Student: The site on this target, a metallopeptidase family protein from Clostridia, has a single aromatic residue, a phenylalanine at the end of a helix. What surrounds it, and what does the first binder do there? Here are the two chains.
Target: MDAFPSINEILEILNEIAEEIPGEFFRRLNKGIILLPDYKLHKNSKDPNKLYVMGEYSSDITGRQIRIYYGSLKKVYHDMPLEILKVKLKDVLLHEFTHHLESLAGENNLEIKDATALAKYMENDF
Starting binder: SVHFFIFPNGVQLEADGRRIRAYVNGEEVDPDDLLARLAAEGERDPLVADLYASFRDVLEELRRAQ

Computed backbone of the complex, before any changes:
Amino acid sequence: MDAFPSINEILEILNEIAEEIPGEFFRRLNKGIILLPDYKLHKNSKDPNKLYVMGEYSSDITGRQIRIYYGSLKKVYHDMPLEILKVKLKDVLLHEFTHHLESLAGENNLEIKDATALAKYMENDF
Amino acid sequence: SVHFFIFPNGVQLEADGRRIRAYVNGEEVDPDDLLARLAAEGERDPLVADLYASFRDVLEELRRAQ
């Protein structure tokens, strides 16, 4: 009853969220969104109040990827009701898309700048 | 460990170190059949062309790692 969703259940939720995201946001995200089973600690994490990385954006010469850490989500949200968890997952994913779009906008493209503004609006839900 | 890749249009890849599986809307499909479908659709839809390129690149990377 109080078990955190399985990785496959989280995958399904993330897929549903991804279908709501404008297709233009995926431009040049050539390594996609990866869901990893592990948790990751922030480099500044300190005991006893560990700091978990739930999502991150990677950009290098080989490509661009959004990474989501199932283990970190479980550690941070283990007691969260499902409907609130879905909102939090959307926030995590949109936060990483904002980084992606800001990175592309730094390459001086006005269309990407407008998409970045939209992503920030969607992330803040105003 | 198992890694899942999420793409637009309900497209997913799953890699567990031994097998690579592809899905469309939760239904398993042959990865090369899906690749051909995305290539064809991409001729008519720039967003699907981007999806094709991303799916192809990840699939090739996963196959190289096997």

Tutor: That residue is Phe26 of the target, with Gly23 close by on the same helix. Beyond it runs a greasy strand, Ile33 to Leu36, flanked by another helix offering Ile7, Leu11 and Leu14. The binder's first strand lies along the target strand: the backbones of its Phe4 and Ile6 hydrogen-bond with Leu35 and Ile33, while its Pro8 touches Phe26. Its second helix adds Leu47 against Gly23 and Glu24, and Ser54 and Val58 near Asn30 and Lys31. Nothing here was measured in a lab: the structures are computed, and so is every verdict, which rests on how a structure prediction model scores the interface.

Student: Begin with the second helix. True or false: changing leucine 47 to methionine makes the binder a weaker binder of the target?

Tutor: True, it is predicted to become weaker, so the starting design remains the incumbent. Met47 still touches the target's Gly23 and Glu24, just as Leu47 did. Elsewhere, the binder's Phe7 picks up Gly32 and its Gln12 lets go of Leu11. The contacts at position 47 don't explain the drop.

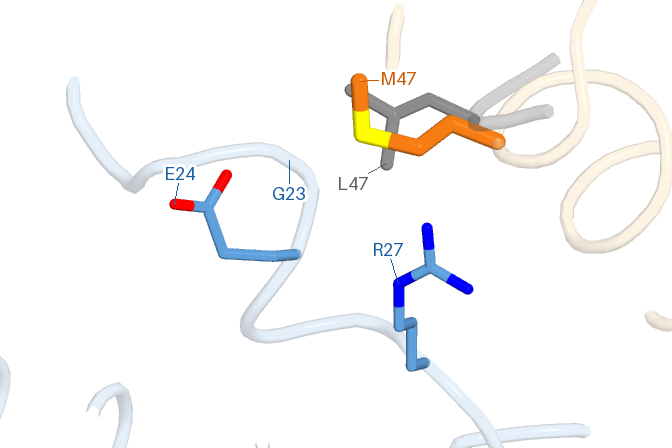
Leucine 47 to methionine, with the old side chain in gray, the new one in orange and the target's Gly23, Glu24 and Arg27 in blue. Each close-up shows one of several predicted models, with close polar atoms joined by dashes; only those that persist from model to model count as bonds in the text.

Student: Now the first strand. Predict the outcome of changing proline 8 to phenylalanine on complex formation with the target.

Tutor: Complex formation is predicted to be favoured, and this design becomes the incumbent. Pro8 touched only Phe26; Phe8 covers Gly23 as well. A larger greasy side chain probably covers this patch better than proline. Phe7 gains Gly32 and Gln12 loses Leu11, the same side effects as in the previous design, so those shifts alone don't decide the result. Ser54 also gives up its hydrogen bond to the backbone of Leu29.

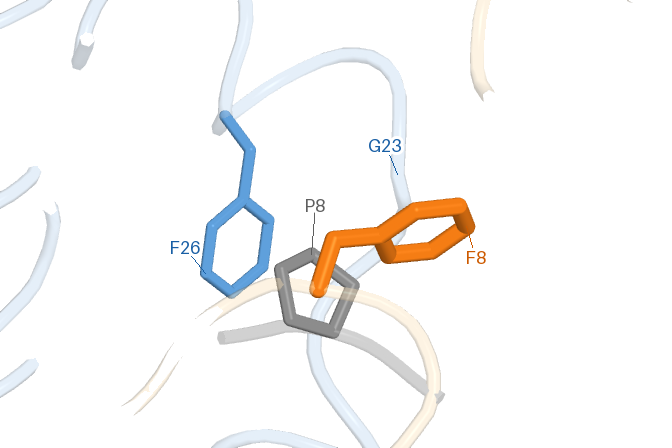
Proline 8 to phenylalanine, beside the target's Gly23 and Phe26.

Student: Take three changes together: phenylalanine 4 to leucine and phenylalanine 5 to glutamine in the first strand, and aspartate 50 to asparagine in the second helix. If that variant were made, would it lose grip on the target?

Tutor: Yes, its grip is predicted to loosen greatly, and the incumbent stays. Phe4 had rested on Ile7, Leu11 and Leu35, and Phe5 on Ile34, while Asp50 only came near Arg27. With all three replaced, the model can't settle on where the binder sits, so there are no new contacts to read. Polar glutamine facing Ile34 is a plausible culprit, but the changes came together and none can be blamed alone.

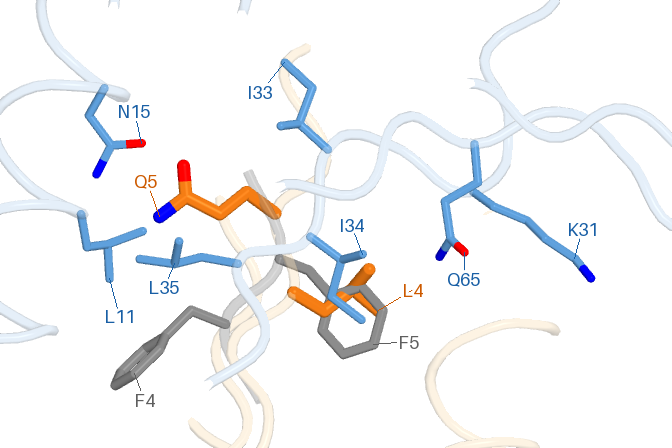
Phenylalanine 4 to leucine and phenylalanine 5 to glutamine, among target residues including Leu11, Ile33, Ile34 and Leu35.

Student: Back to position 47. Is the leucine 47 to tyrosine variant worth synthesizing if my goal is a better predicted binder?

Tutor: No, it probably binds much worse, and the incumbent is unchanged. Tyr47 keeps the contacts with Gly23 and Glu24, and the only listed loss is between the binder's Ile6 and the target's Asn15. That seems too little to account for so large a fall. Tyrosine's extra bulk may crowd this spot, but that is a guess.

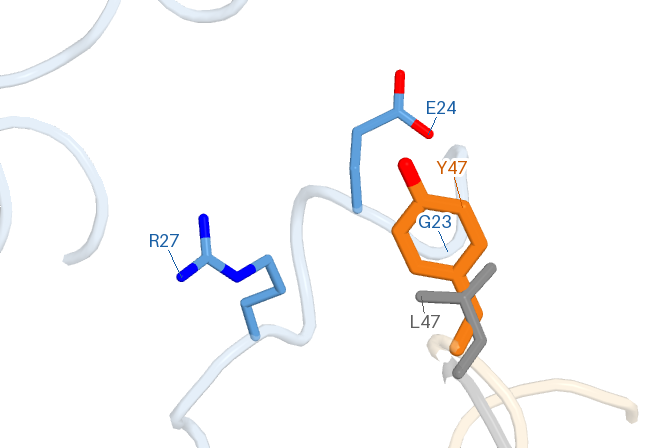
Leucine 47 to tyrosine, near the target's Gly23, Glu24 and Arg27.

Student: Give a verdict on histidine 3 to leucine, near the start of the first strand: is it predicted to be tighter, looser, or the same?

Tutor: Looser, by prediction, so the incumbent holds. His3 lay against both Ile34 and Leu36; Leu3 keeps Ile34 but loses Leu36. The lost contact fits the weaker predicted result. It also shows that a greasier side chain isn't automatically an improvement, even beside greasy neighbours.

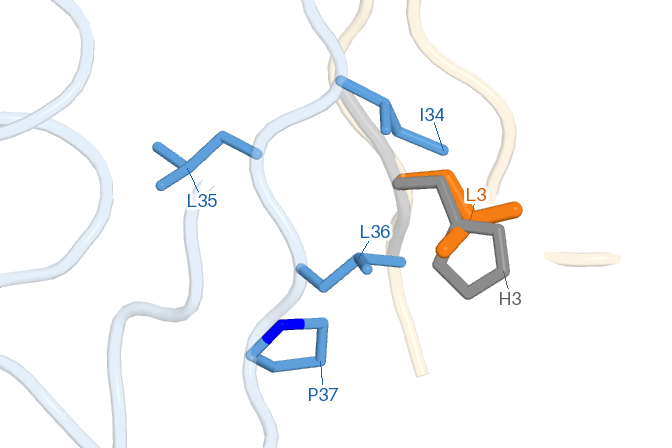
Histidine 3 to leucine, next to the target's Ile34, Leu35, Leu36 and Pro37.

Student: Another set of three: phenylalanine 4 to leucine, phenylalanine 7 to methionine, and serine 54 to glutamate in the second helix. True or false: together they make the binder a weaker binder of the target?

Tutor: True, and the predicted loss is large; the incumbent stays. Before the changes, Phe4 covered Ile7, Leu11 and Leu35, Phe7 touched Gly32, and Ser54 sat against Asn30. Afterwards the model gives no trustworthy placement, so the new side chains can't be read. Trading Phe4 for something smaller may well cost greasy contact, but this design doesn't separate that from the other two changes.

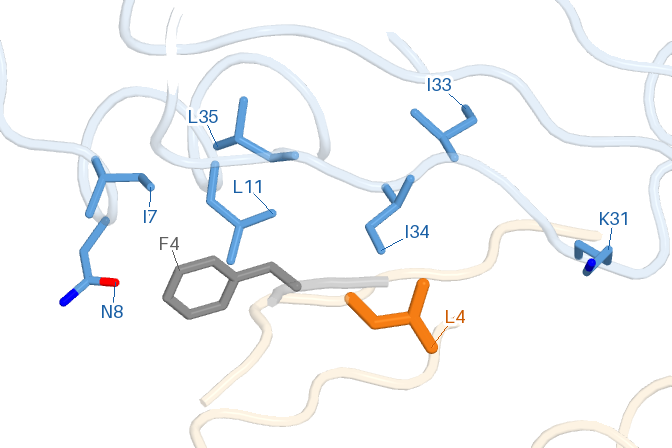
Phenylalanine 4 to leucine, surrounded by target residues including Ile7, Leu11 and Leu35.

Student: Return to position 8, where the incumbent has phenylalanine. Predict the outcome of changing phenylalanine 8 to leucine on complex formation with the target.

Tutor: Complex formation is predicted to be favoured, and the leucine version becomes the incumbent. Leu8 touches Gly23 and Phe26, exactly as Phe8 did, so the contacts don't say why it does better. What they do show is that a greasy side chain without a ring can cover the same two residues.

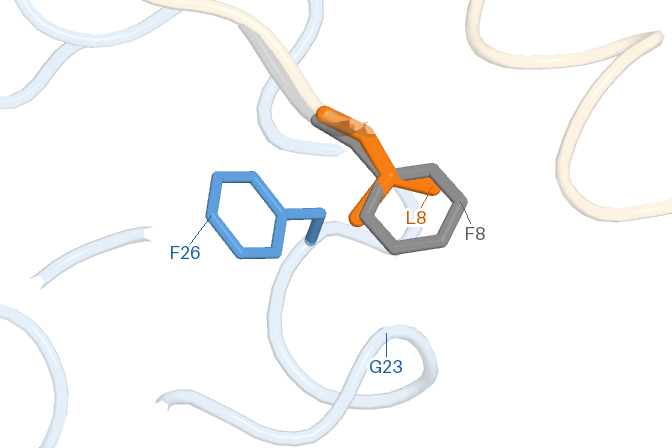
Phenylalanine 8 to leucine, against the target's Gly23 and Phe26.

Student: Next, phenylalanine 5 to valine in the strand, glycine 10 to histidine in the loop after it, and leucine 47 to glycine in the helix. If that variant were made, would it lose grip on the target?

Tutor: Yes, its grip is predicted to loosen greatly, and the incumbent stays. Val5 still meets Ile34, and His10 even gains a hydrogen bond and packing with Glu19, where Gly10 had only been near Asn15. Against that, Gly47 has no steady contact where Leu47 met Gly23 and Glu24, Phe7 loses Gly32, and Leu8 loses Gly23. Removing the greasy side chain at 47 probably hurts, though the three changes can't be untangled. One new polar contact clearly doesn't rescue the design.

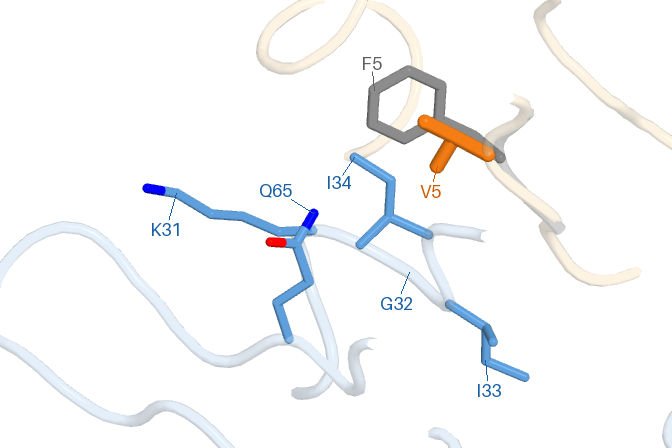
Phenylalanine 5 to valine, by target residues including Lys31, Gly32, Ile33 and Ile34.

Student: Now phenylalanine 5 to isoleucine and leucine 8 to tyrosine in the first strand, with glutamine 12 to serine in the second. Is this variant worth synthesizing if my goal is a better predicted binder?

Tutor: Yes, likely worth it: the prediction is better binding, and this design becomes the incumbent. Ile5 keeps Ile34 and adds Gly32, while Phe7 drops Gly32. Tyr8 touches Gly23 and Phe26 as Leu8 did. Ser12 has no steady contact, so Gln12's hydrogen bond with Asn15 is gone, a loss the design evidently tolerates. The extra contact at position 5 may help, but the credit belongs to the set.

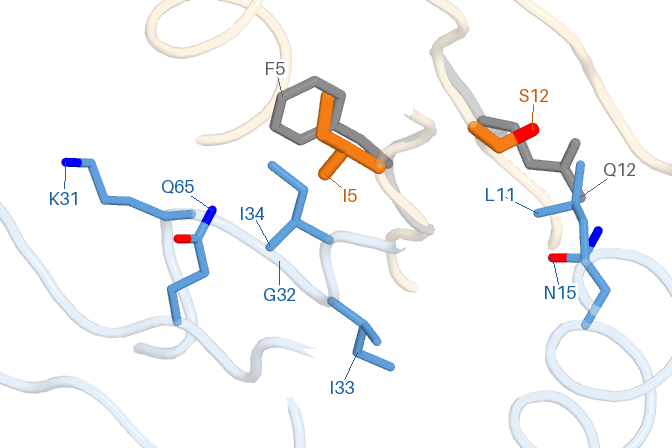
Phenylalanine 5 to isoleucine and glutamine 12 to serine, near target residues including Leu11, Asn15, Gly32 and Ile34.

Student: Give a verdict on phenylalanine 4 to methionine, isoleucine 5 to histidine, and glutamate 61 to aspartate in the second helix, all at once: is the set predicted to be tighter, looser, or the same?

Tutor: Much looser, by prediction, so the incumbent stays. Met4 keeps Leu11, Leu35 and the backbone hydrogen bond with Leu35 but loses Ile7. His5 gains a hydrogen bond to the backbone of Lys31 and keeps Ile34, yet gives up Gly32. Asp61 preserves the salt bridge that Glu61 made with Lys31. Ile6 gains Asn15 and Phe7 regains Gly32, while His3 loses Ile34. Putting a more polar residue at position 5 may be part of the trouble, but the changes aren't isolated.

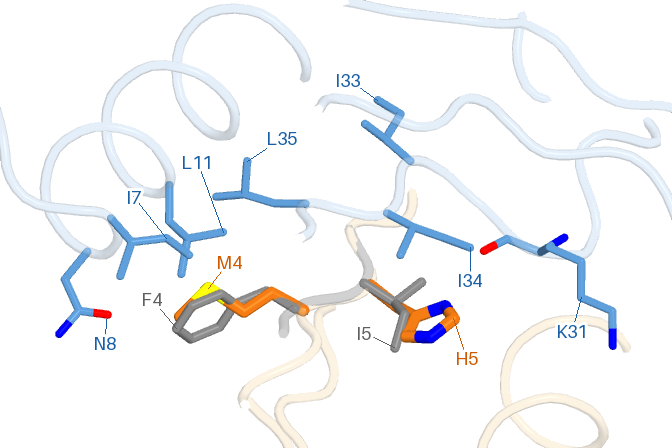
Phenylalanine 4 to methionine and isoleucine 5 to histidine, among target residues including Ile7, Leu11, Ile34 and Leu35.

Student: Consider phenylalanine 4 to proline, asparagine 25 to threonine in a loop, and glutamate 61 to serine. True or false: this makes the binder a weaker binder of the target?

Tutor: True, and by a wide margin in the prediction; the incumbent is kept. Phe4 had its greasy contacts with Ile7, Leu11 and Leu35 plus the backbone hydrogen bond, Glu61 had its salt bridge with Lys31, and Asn25 was merely near Glu19. The model now finds no reliable placement. Proline is generally a poor fit in a strand held by backbone hydrogen bonds, which is a likely factor, but the shares of blame stay unknown.

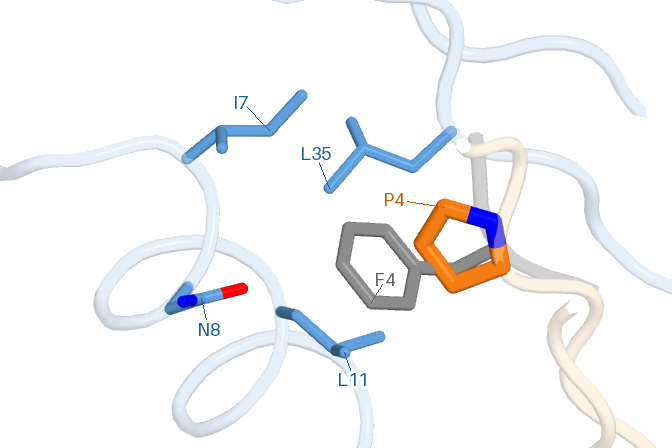
Phenylalanine 4 to proline, beside the target's Ile7, Asn8, Leu11 and Leu35.

Student: Predict the outcome of isoleucine 6 to valine, aspartate 50 to proline and glutamate 61 to alanine, taken together, on complex formation with the target.

Tutor: Complex formation is predicted to be strongly disfavoured, and the incumbent stays. Ile6 had reached Leu11, Leu14 and Ile33, with a backbone hydrogen bond to Ile33; Asp50 was only close to Arg27; Glu61 paired with Lys31. None of the replacements can be placed with confidence. Proline inside a helix often disturbs it, so position 50 is a suspect, but the trio can't be split.

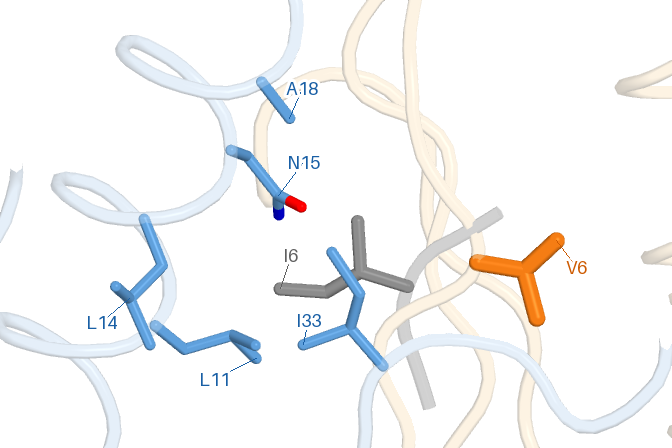
Isoleucine 6 to valine, facing the target's Leu11, Leu14, Asn15, Ala18 and Ile33.

Student: What about serine 1 to asparagine at the binder's start, phenylalanine 4 to methionine, and leucine 47 to tyrosine? If that variant were made, would it lose grip on the target?

Tutor: Yes, its grip is predicted to loosen greatly, leaving the incumbent in place. Yet Met4 retains all of Phe4's contacts, and Tyr47 keeps Gly23 and Arg27 while adding Glu24. Ile6 gains Asn15, and Asp50 forms a salt bridge with Arg27. The one clear loss is His3's contact with Leu36; residue 1 merely shifts from near Pro37 to near Asp38. The contacts don't explain the fall, though tyrosine at 47 also did badly by itself in an earlier incumbent.

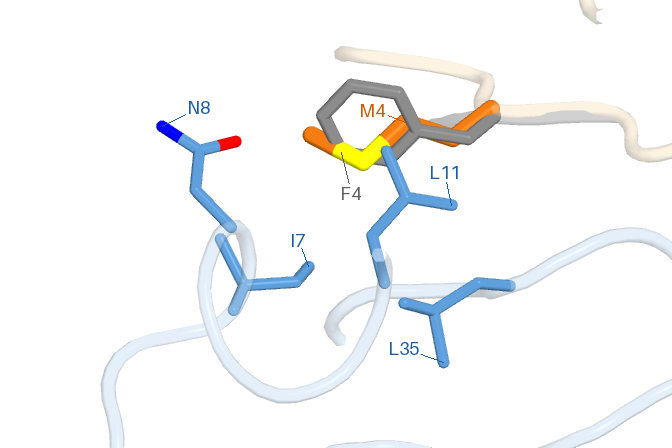
Phenylalanine 4 to methionine, against the target's Ile7, Asn8, Leu11 and Leu35.

Student: Is the valine 2 to isoleucine variant, just before the first strand, worth synthesizing if my goal is a better predicted binder?

Tutor: Probably not; predicted binding looks about the same, so the incumbent isn't replaced. Val2 sat loosely near Ile7 and Pro37, and Ile2 is loosely near Pro37 alone. Swapping one greasy side chain for a similar one, where contact is slight, would be expected to matter little.

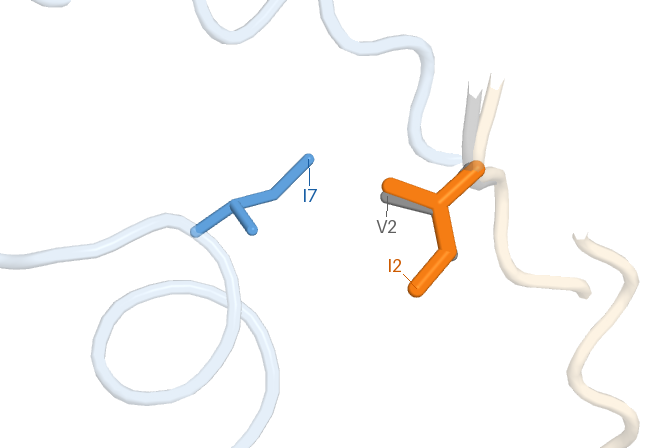
Valine 2 to isoleucine, near the target's Ile7.

Student: Give a verdict on phenylalanine 4 to glutamate by itself: is it predicted to be tighter, looser, or the same?

Tutor: Much looser, by prediction, and the incumbent remains. Glu4 still touches Leu11 and keeps the backbone hydrogen bond with Leu35, but the packing on Ile7 and Leu35 disappears. His3 loses Leu36 too, while Ile6 gains Asn15. A charged side chain among greasy residues is the likely problem, and the surviving backbone bond doesn't make up for it.

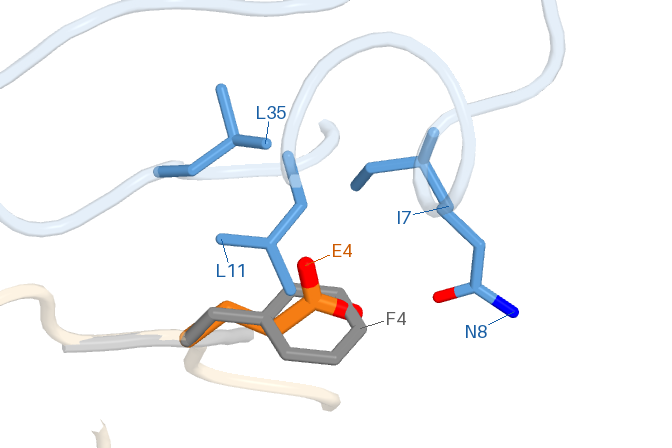
Phenylalanine 4 to glutamate, beside the target's Ile7, Asn8, Leu11 and Leu35.

Student: True or false: changing tyrosine 8 to tryptophan makes the binder a weaker binder of the target?

Tutor: True, it is predicted to become weaker, so the incumbent keeps tyrosine. Trp8 touches Gly23 and Phe26 just as Tyr8 does, so the contacts are silent on the cause. Tryptophan's greater size may be more than this spot accommodates.

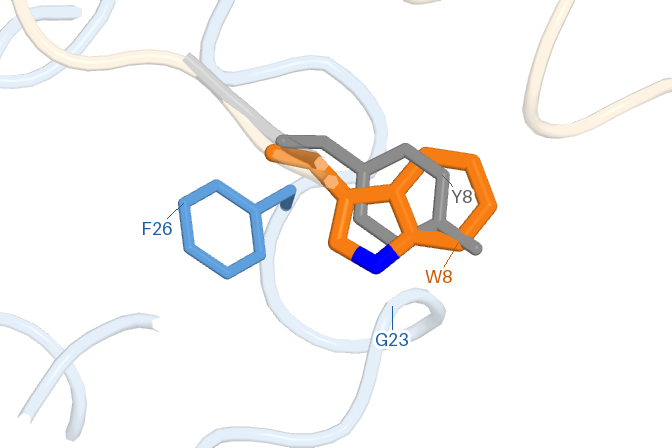
Tyrosine 8 to tryptophan, by the target's Gly23 and Phe26.

Student: Predict the outcome of changing isoleucine 6 to glutamine on complex formation with the target.

Tutor: Complex formation is predicted to be strongly disfavoured, and the incumbent stands. Ile6 had its side chain against Leu11, Leu14 and Ile33; with glutamine there, the model loses any dependable placement. This time the change is alone, so the effect belongs to position 6. A polar side chain is probably a poor match for those greasy partners.

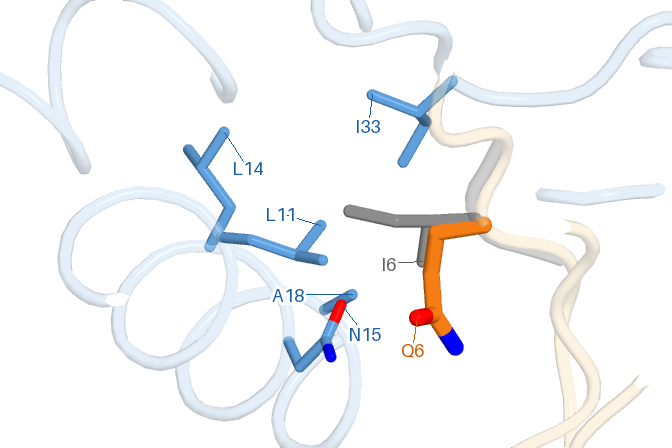
Isoleucine 6 to glutamine, facing the target's Leu11, Leu14, Asn15, Ala18 and Ile33.

Student: And if position 6 stays greasy but grows? If the isoleucine 6 to tryptophan variant were made, would it lose grip on the target?

Tutor: Yes, its grip is predicted to loosen greatly, and the incumbent is retained. Again the binder can't be placed with confidence, so the contacts Ile6 made with Leu11, Leu14 and Ile33 have no readable replacement. Tryptophan is greasy enough but much larger, so lack of room is the likely reason.

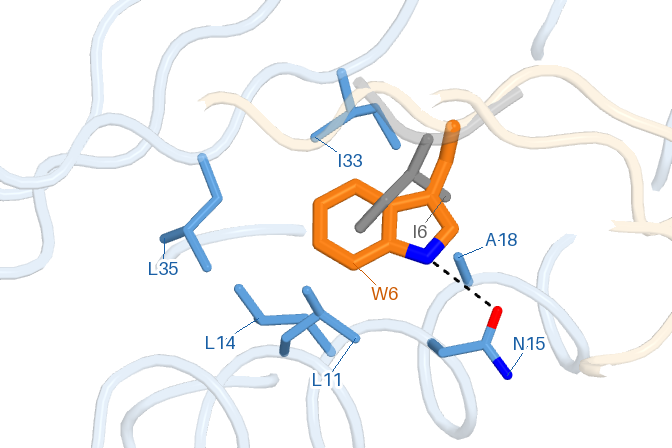
Isoleucine 6 to tryptophan, among target residues including Leu11, Leu14, Ile33 and Leu35.

Student: Which design is the overall best, then, and how does it differ from the start?

Tutor: It is the one carrying isoleucine 5, tyrosine 8 and serine 12, predicted to be far better than the starting design.
Best binder: SVHFIIFYNGVSLEADGRRIRAYVNGEEVDPDDLLARLAAEGERDPLVADLYASFRDVLEELRRAQ

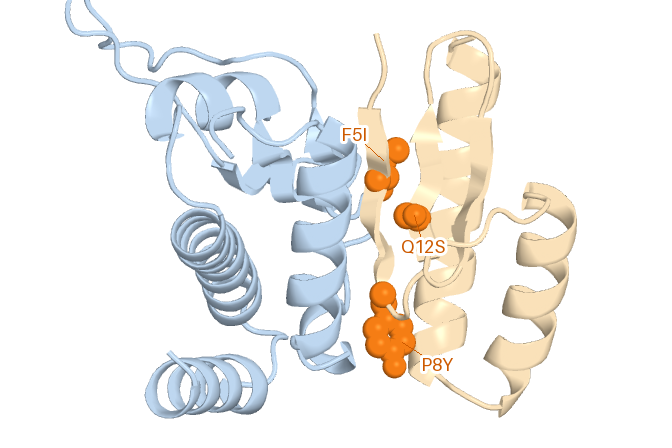
The whole final complex, with the target in pale blue, the binder in pale orange and the side chains that differ from the start as orange spheres.

Student: So what does this target want from a binder?

Tutor: The predictions favor a largely greasy first strand along Ile33 to Leu36. Position 6 carries much of the interface and favors isoleucine: polar glutamine and bulky tryptophan each failed badly alone. Position 4 favors phenylalanine against Ile7, Leu11 and Leu35. Glutamate failed there alone, while leucine, methionine and proline failed only in company, so the case against them is softer. Position 3 favors histidine over leucine.

At position 8, facing Gly23 and Phe26, phenylalanine improved on proline and leucine improved on phenylalanine. Tyrosine sits in the best design but arrived with other changes, so its edge over leucine is unproven; tryptophan looks too big. Isoleucine at position 5 shares that same doubt.

On the second helix, position 47 favors leucine; methionine was worse and tyrosine much worse, even with contacts kept. Glu61 offers Lys31 an opposite charge, and Ser54 hydrogen-bonds to the backbone of Asn30. Both seem sensible to keep, though neither was tested alone. Above all, avoid charge at position 4 and polarity at position 6, where the strand meets greasy residues, and don't judge a change by its contacts alone: several designs kept theirs and were still predicted to bind worse.